# Designing a nanobody against a bacteriocin immunity protein

The target is a bacteriocin immunity protein from Methylococcaceae. Its site is a largely helical surface, rich in nonpolar side chains with a few polar ones among them.

Target sequence: MSEKDQQETLLMAIEDLKMHYQTLQNPCIALLIARYYRLLSLLNIAQNKQENYAAYAKTWLTRHINNPRHSQKIQHQLNDFIQLFEFNG

Starting nanobody (VHH) sequence: QVQLQESGGGLVQPGGSLRLSCAASGFTFSILRMRWYRQAPGEEREFVAFIFTFDGFSNYADSVKGRFTISRDNGKNTLYLQMNSLKPEDTAVYFCVALTFGGRLSWGQGTQVTVSS

Predicted complex (target, then binder):
Amino acid sequence: MSEKDQQETLLMAIEDLKMHYQTLQNPCIALLIARYYRLLSLLNIAQNKQENYAAYAKTWLTRHINNPRHSQKIQHQLNDFIQLFEFNG
Amino acid sequence: QVQLQESGGGLVQPGGSLRLSCAASGFTFSILRMRWYRQAPGEEREFVAFIFTFDGFSNYADSVKGRFTISRDNGKNTLYLQMNSLKPEDTAVYFCVALTFGGRLSWGQGTQVTVSS
């Protein structure tokens, strides 16, 4: 899979996650967005894009850390998925 | 990884209905989001609808909103697209796509929908 294809896939996933985040602001969604921006920053692409994506990842990680609201049901489901991703990743 | 197989396409008259299915197999619990796309000959691929697996949050393209419904069958790993009030402009090959938590996509082969009087 080309670097361009990977970039398009991750950006599209981020856009869908951002749309979901606007409705509930679930901190696990913010963490997933941050993770996908980090993956983008590691692609073999223009350095200014890598740096922008790394900055976006930091911003979204901060939103995760500072979010005082959770849906506990959604949190459990996302924690399970995030643990699988981190364990396998 | 994840394999997808679409079915349910066919020829239908304007105003009619079809229900597309997308059966997922393999490492299916890793699927974060599923999408339907469509592509008519000579045109760019168009987003139709998506659904997140963990809570069912979904969204639709404006062109299908109110007519199409995306859903999943709990425990069967099957994605559906219920298409009502079909129009000739809905004619396309419809693709099912899964995004895993690792950021990888799996595509189905596509199923043809033809809306013609």

Numbering runs sequentially along each chain and follows no antibody scheme. All structures and binding changes here are computational predictions, not experimental observations.

At the start, the binder's CDR1 loop directs two arginines at target D16. CDR2 gathers phenylalanines around target H20, and CDR3 reaches target T9, A13, Y36 and F85. Each trial makes one replacement in the running best, which is initially the starting nanobody.

## Trial 1: F52W

Q: Is F52W, in CDR2, predicted to improve on the running best?

A: No, it is a large step backward. Binder F52 rests against target D16, L17 and H20, whereas the tryptophan variant cannot be placed with confidence. The double ring may be too bulky for this space.

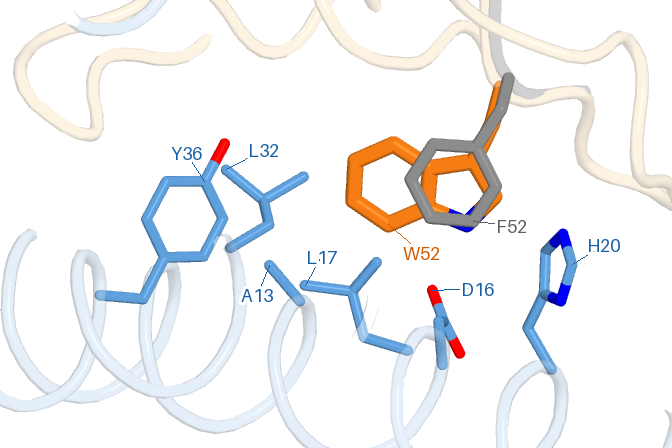
F52W, with the old side chain gray, the new one orange, and target residues including D16, L17 and H20 blue. These views use one predicted model apiece and draw its polar contacts as dashes; the description keeps to bonds found in a majority of the models.

## Trial 2: G103V

Q: In the model, does G103V, in CDR3, tighten or loosen the complex?

A: It tightens the complex, and G103V is carried forward. Glycine only grazes target T9, L10 and Y36, while valine packs against all three. Its branched, nonpolar side chain probably fills space that glycine leaves empty.

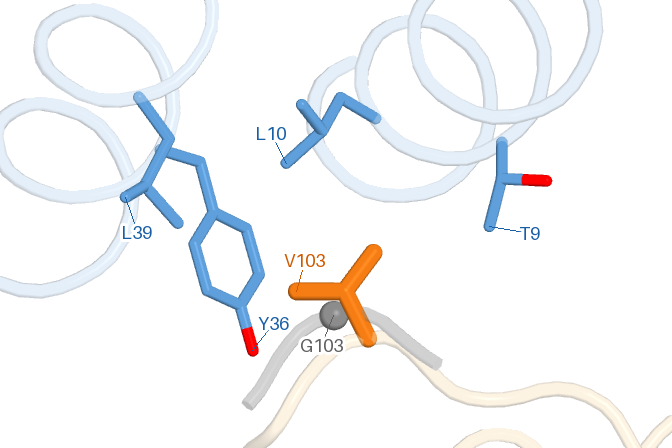
G103V with target T9, L10, Y36 and L39.

## Trial 3: G102A

Q: Does G102A, in CDR3, reduce predicted affinity?

A: No, it leaves it about as is, so glycine stays. Binder G102 has no lasting target contact, and alanine merely brushes target F85. The added methyl group seems to bury too little surface to matter.

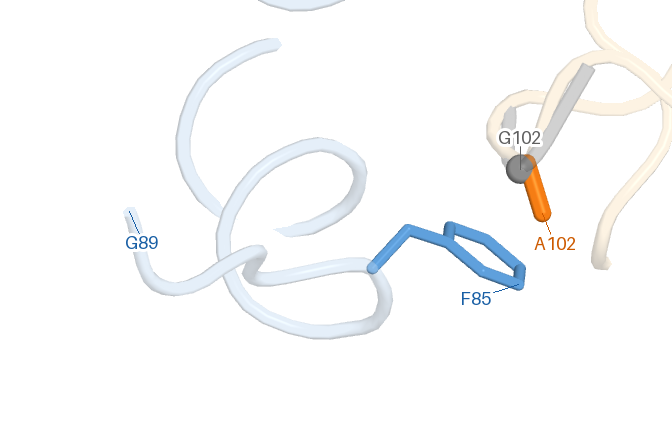
G102A with target F85 and G89.

## Trial 4: R33Q

Q: Is R33Q, in CDR1, an improvement in predicted binding?

A: Yes, a large one, and it joins G103V in the running best. Arginine lies against target D16 and forms a salt bridge with it; neutral glutamine makes a hydrogen bond instead. Binder R35 already pairs with that aspartate, so a second positive charge may cost more in repulsion and lost hydration than it returns.

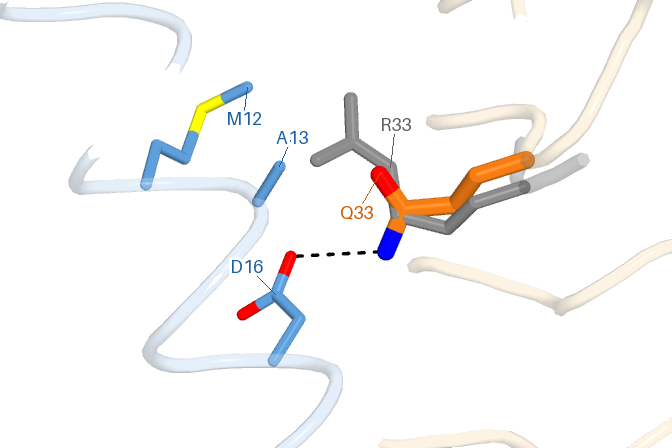
R33Q with target M12, A13 and D16.

## Trial 5: F54A

Q: Does F54A, in CDR2, tighten or loosen the modelled complex?

A: It loosens it greatly and is discarded. The phenylalanine nestles among target H20, I29, L78 and F81. Alanine holds none of these contacts, and the binder shifts position, suggesting that the ring acts as an anchor.

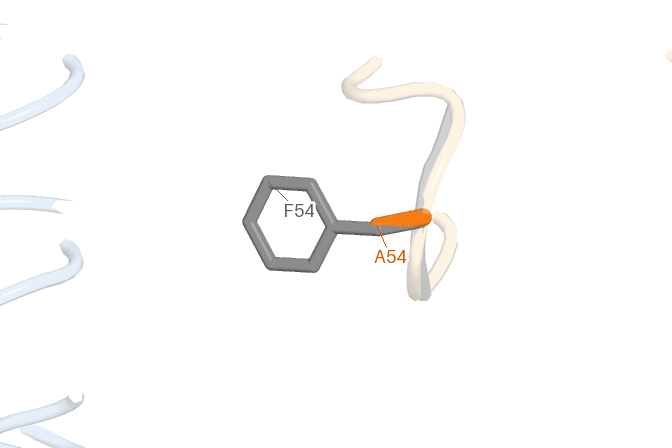
F54A, with the old binder laid onto the new pose and no target residue near enough to draw.

## Trial 6: F50K

Q: Does F50K, in CDR2, lower the binder's computed affinity?

A: Yes, it lowers it, so phenylalanine stays. Both side chains lie against target D16, and lysine adds a salt bridge. That pairing apparently fails to repay the loss of the ring and the burial of another charge.

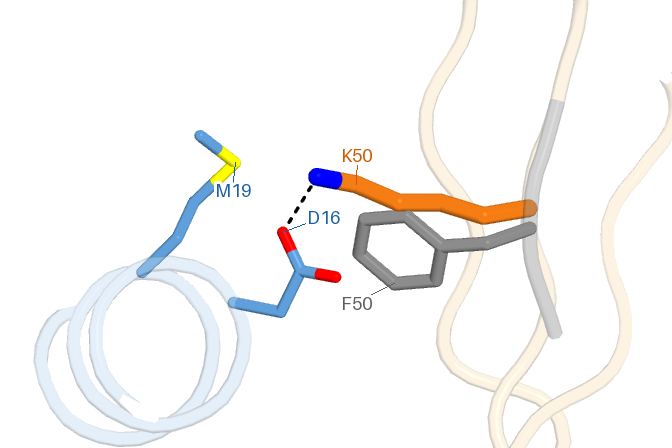
F50K with target D16 and M19.

## Trial 7: L99A

Q: Is L99A, in CDR3, expected to bind better than the running best?

A: No, it is far worse. Leucine sits against target A13, while alanine has no steady partner. Because the target's side chain is so small here, the binder probably has to supply the reach.

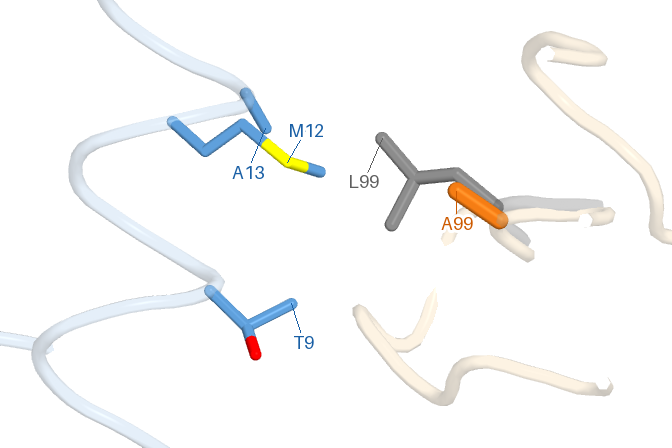
L99A with target T9, M12 and A13.

## Trial 8: D55I

Q: In the model, is the complex tighter or looser with D55I, in CDR2?

A: Much looser, so aspartate stays. Binder D55 touches target H20 and hydrogen-bonds to it. Isoleucine's side chain cannot make that bond, which may be why no reliable binding arrangement emerges.

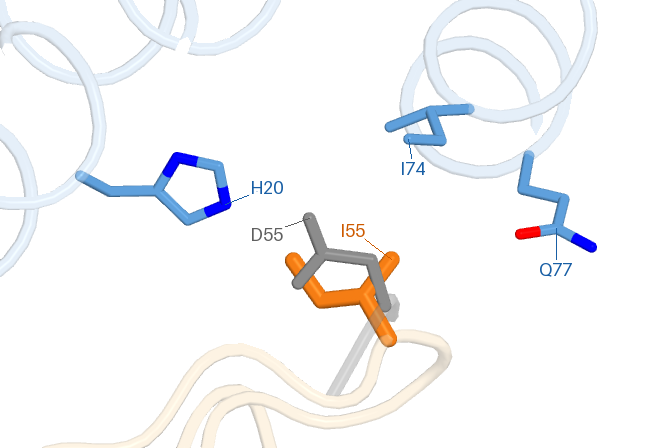
D55I laid onto the earlier design's pose, with target H20, I74 and Q77.

## Trial 9: F29M

Q: Does F29M, in CDR1, reduce predicted affinity?

A: No, it is about unchanged, and the running best stands. In that design, binder F29 only skims target F81, and methionine does likewise. Such a marginal contact seems not to need an aromatic ring.

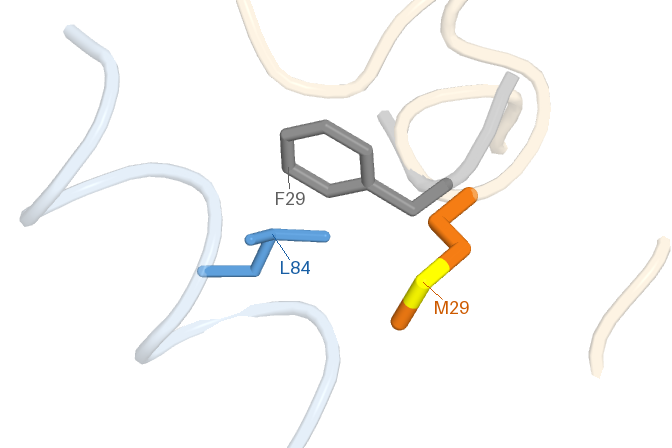
F29M with target L84.

## Trial 10: D55E

Q: Is D55E, in CDR2, a predicted improvement over the running best?

A: No, it is a major setback. Glutamate keeps the negative charge but adds one carbon, and the variant has no trustworthy placement. The hydrogen bond to target H20 may depend on aspartate's exact length.

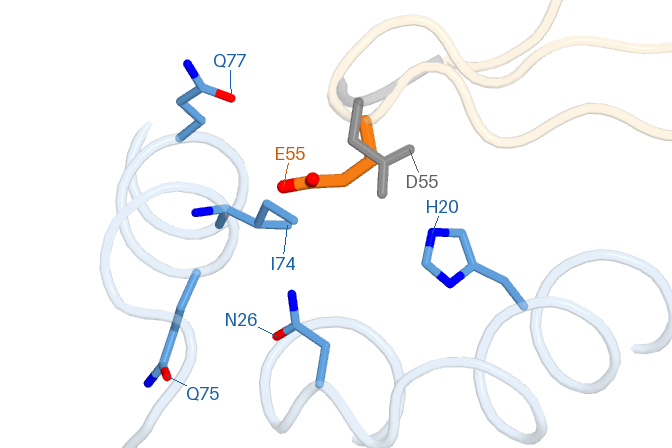
D55E laid onto the earlier design's pose, with target residues including H20, N26 and Q77.

## Trial 11: F52Y

Q: Does F52Y, in CDR2, tighten or loosen the computed complex?

A: It loosens it and is not kept. Tyrosine retains the contacts with target D16, L17 and H20 and adds a hydrogen bond to the backbone of target L17. However, binder F54 loses its contact with target H20. As with tryptophan, extra bulk may disturb a close fit.

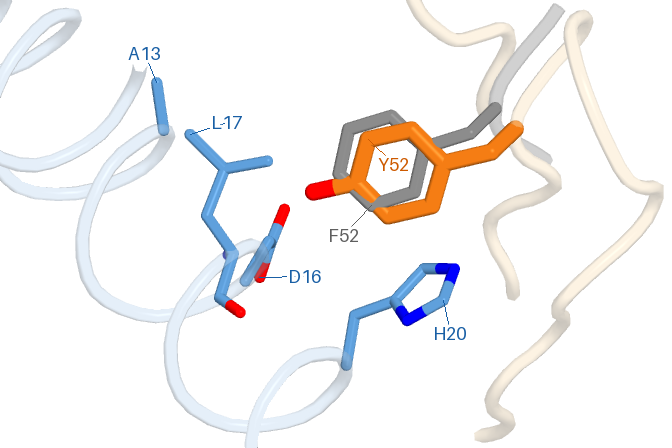
F52Y with target A13, D16, L17 and H20.

## Trial 12: F29S

Q: Does F29S, in CDR1, weaken predicted binding?

A: No, it stays about level, and the replacement is not adopted. Phenylalanine grazes target F81, and serine has only glancing contact with target F81 and F85. Size and polarity appear to count for little here.

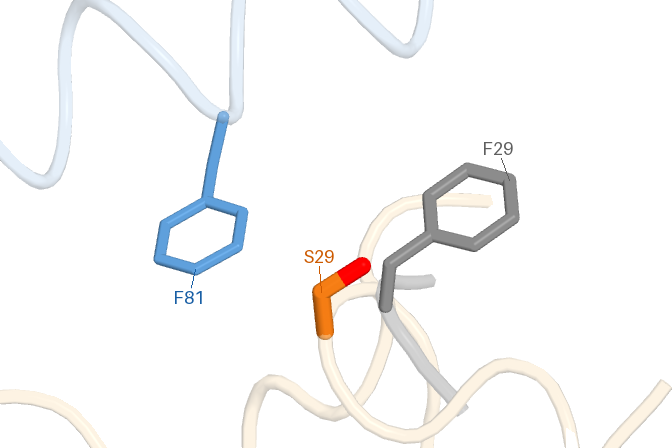
F29S with target F81.

## Trial 13: F101M

Q: Does F101M, in CDR3, improve on the running best in modelled binding?

A: No, it is on par, so phenylalanine stays. Methionine keeps the packing with target F81 and F85 and trades target L32 for I82. The hydrogen bond from the binder's backbone to target Y36 survives. A flexible nonpolar chain seems able to stand in for this ring.

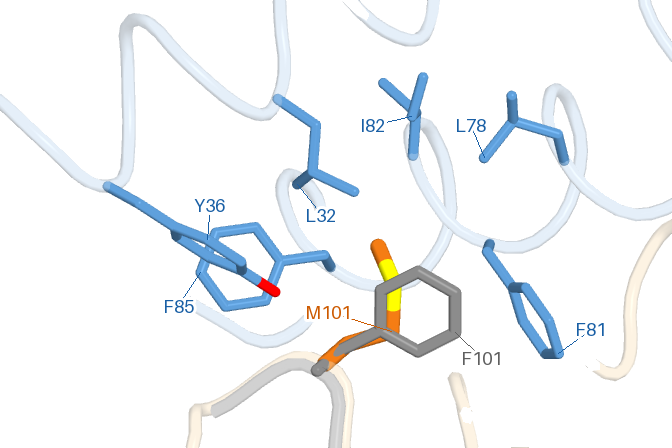
F101M with target residues including L32, Y36, F81, I82 and F85.

## Trial 14: R35I

Q: In the model, does R35I, in CDR1, tighten or loosen the complex?

A: It loosens it sharply, so arginine stays. Binder R35 lies along target M12 and provides the running best's only salt bridge to target D16. With isoleucine, the binder's position becomes uncertain, perhaps because that aspartate loses its counter-charge.

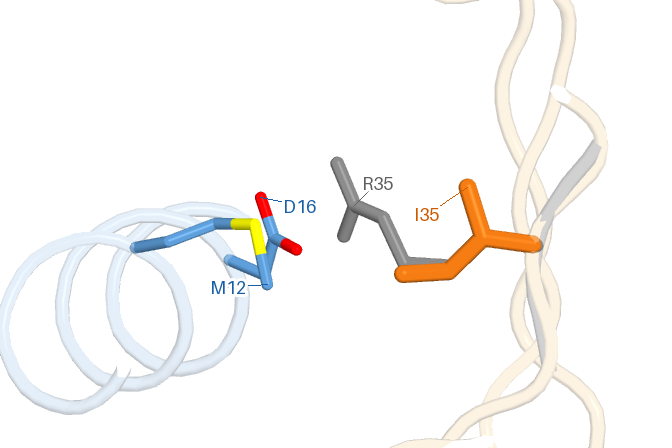
R35I laid onto the earlier design's pose, with target M12 and D16.

## Trial 15: Q33K

Q: Does Q33K, in CDR1, reduce the expected affinity?

A: Yes, greatly, so glutamine stays. Lysine exchanges glutamine's hydrogen bond for packing and a salt bridge with target D16, the contacts arginine makes in the starting design. Both positive residues fare far worse than glutamine, supporting the idea that extra charge is costly here.

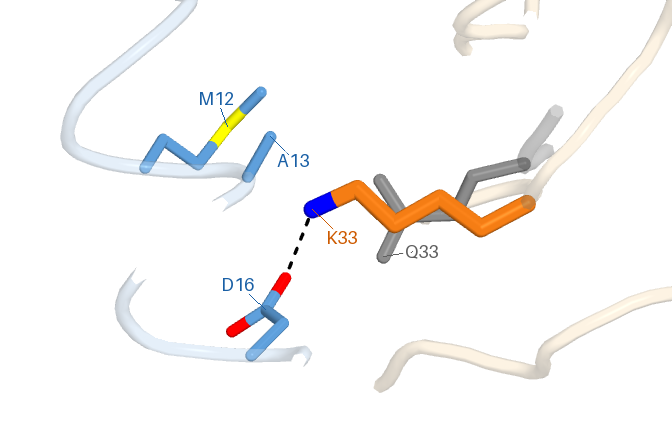
Q33K with target M12, A13 and D16.

## Trial 16: F57M

Q: Is F57M, in CDR2, predicted to be a step forward?

A: No, it is a long step back. Phenylalanine covers target M19, H20 and T23, while the methionine variant finds no convincing fit. This stretch of helix may need a broad, rigid ring.

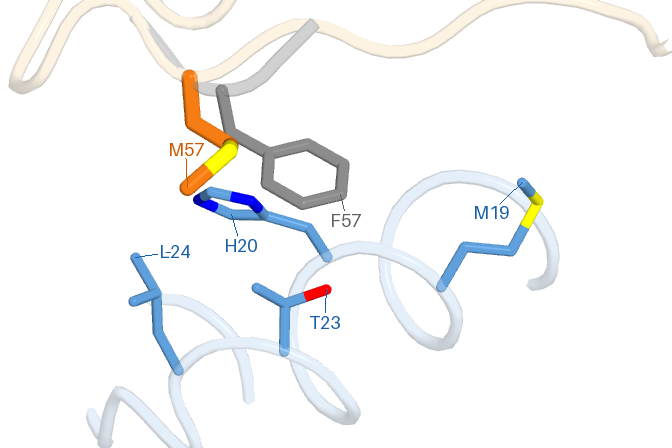
F57M with target M19, H20, T23 and L24.

## Trial 17: L105Y

Q: Is the modelled complex tighter or looser with L105Y, in CDR3?

A: Far looser, so leucine stays. Binder L105 leans on target T9, but the tyrosine variant cannot be positioned reliably. The larger ring may not fit, though there are no new contacts to confirm this.

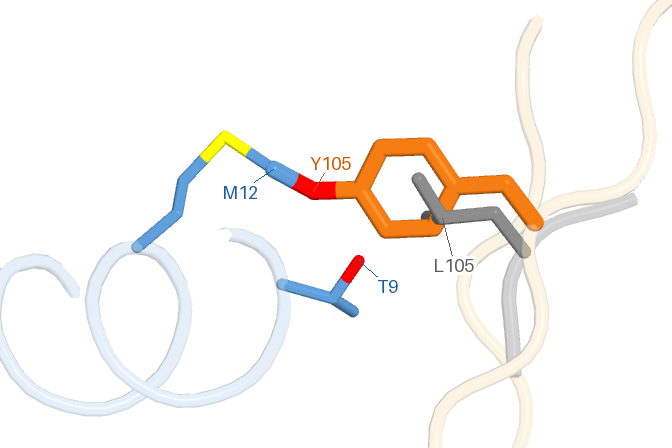
L105Y with target T9 and M12.

## Trial 18: F29L

Q: Does F29L, in CDR1, lower computed affinity?

A: No, it leaves it much the same, and the running best stands. Leucine, like phenylalanine, hardly meets target F81. Along with the methionine and serine results, this suggests a tolerant position at the rim of the interface.

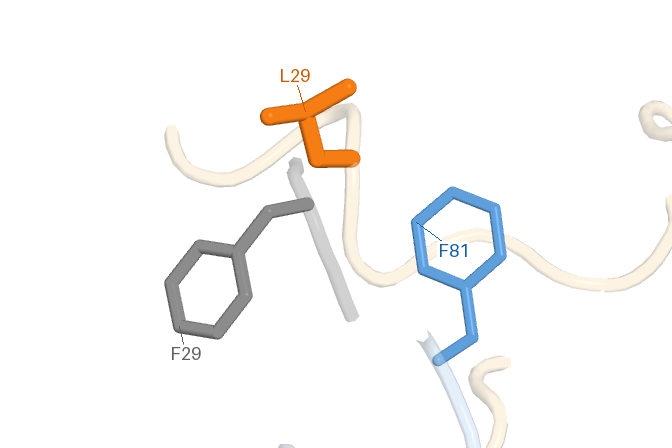
F29L with target F81.

## The final design

The best design overall carries G103V and R33Q. It is predicted to bind far better than the start, and its interface is modelled with confidence.

Final sequence: QVQLQESGGGLVQPGGSLRLSCAASGFTFSILQMRWYRQAPGEEREFVAFIFTFDGFSNYADSVKGRFTISRDNGKNTLYLQMNSLKPEDTAVYFCVALTFGVRLSWGQGTQVTVSS

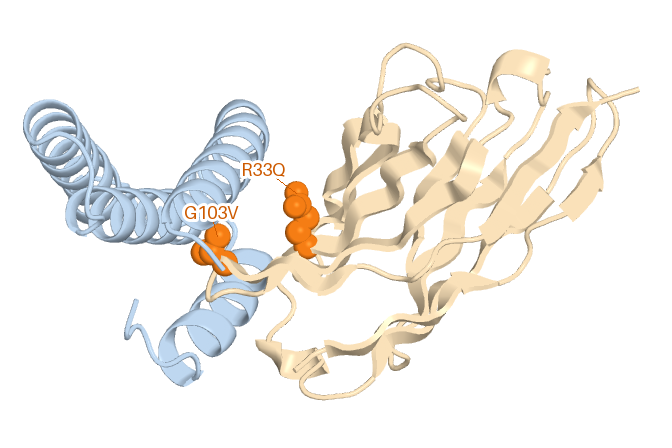
The whole final complex, with the target pale blue, the binder pale orange, and side chains that differ from the start as orange spheres.

## What this target wants from a binder

Around target D16, the predictions favor one positive partner, binder R35, supported by a neutral hydrogen bond from binder Q33 and the ring of binder F50. Around target H20, they favor phenylalanines at binder positions 52, 54 and 57, with a short, hydrogen-bonding aspartate at 55.

In the binder's CDR3, they favor medium-sized nonpolar side chains: L99 against target A13, V103 against target T9, L10 and Y36, and binder L105 against target T9. Binder position 101 accepts phenylalanine or methionine, while 29 and 102 are indifferent to the replacements tried.

The predictions argue against positive charge at binder positions 33 and 50, removing it at 35, trimming 54 or 99, and enlarging 52 or 105. Even conservative replacements at binder 55 and 57 fare badly. An added salt bridge or hydrogen bond is best weighed against the charge it buries and the packing it disturbs.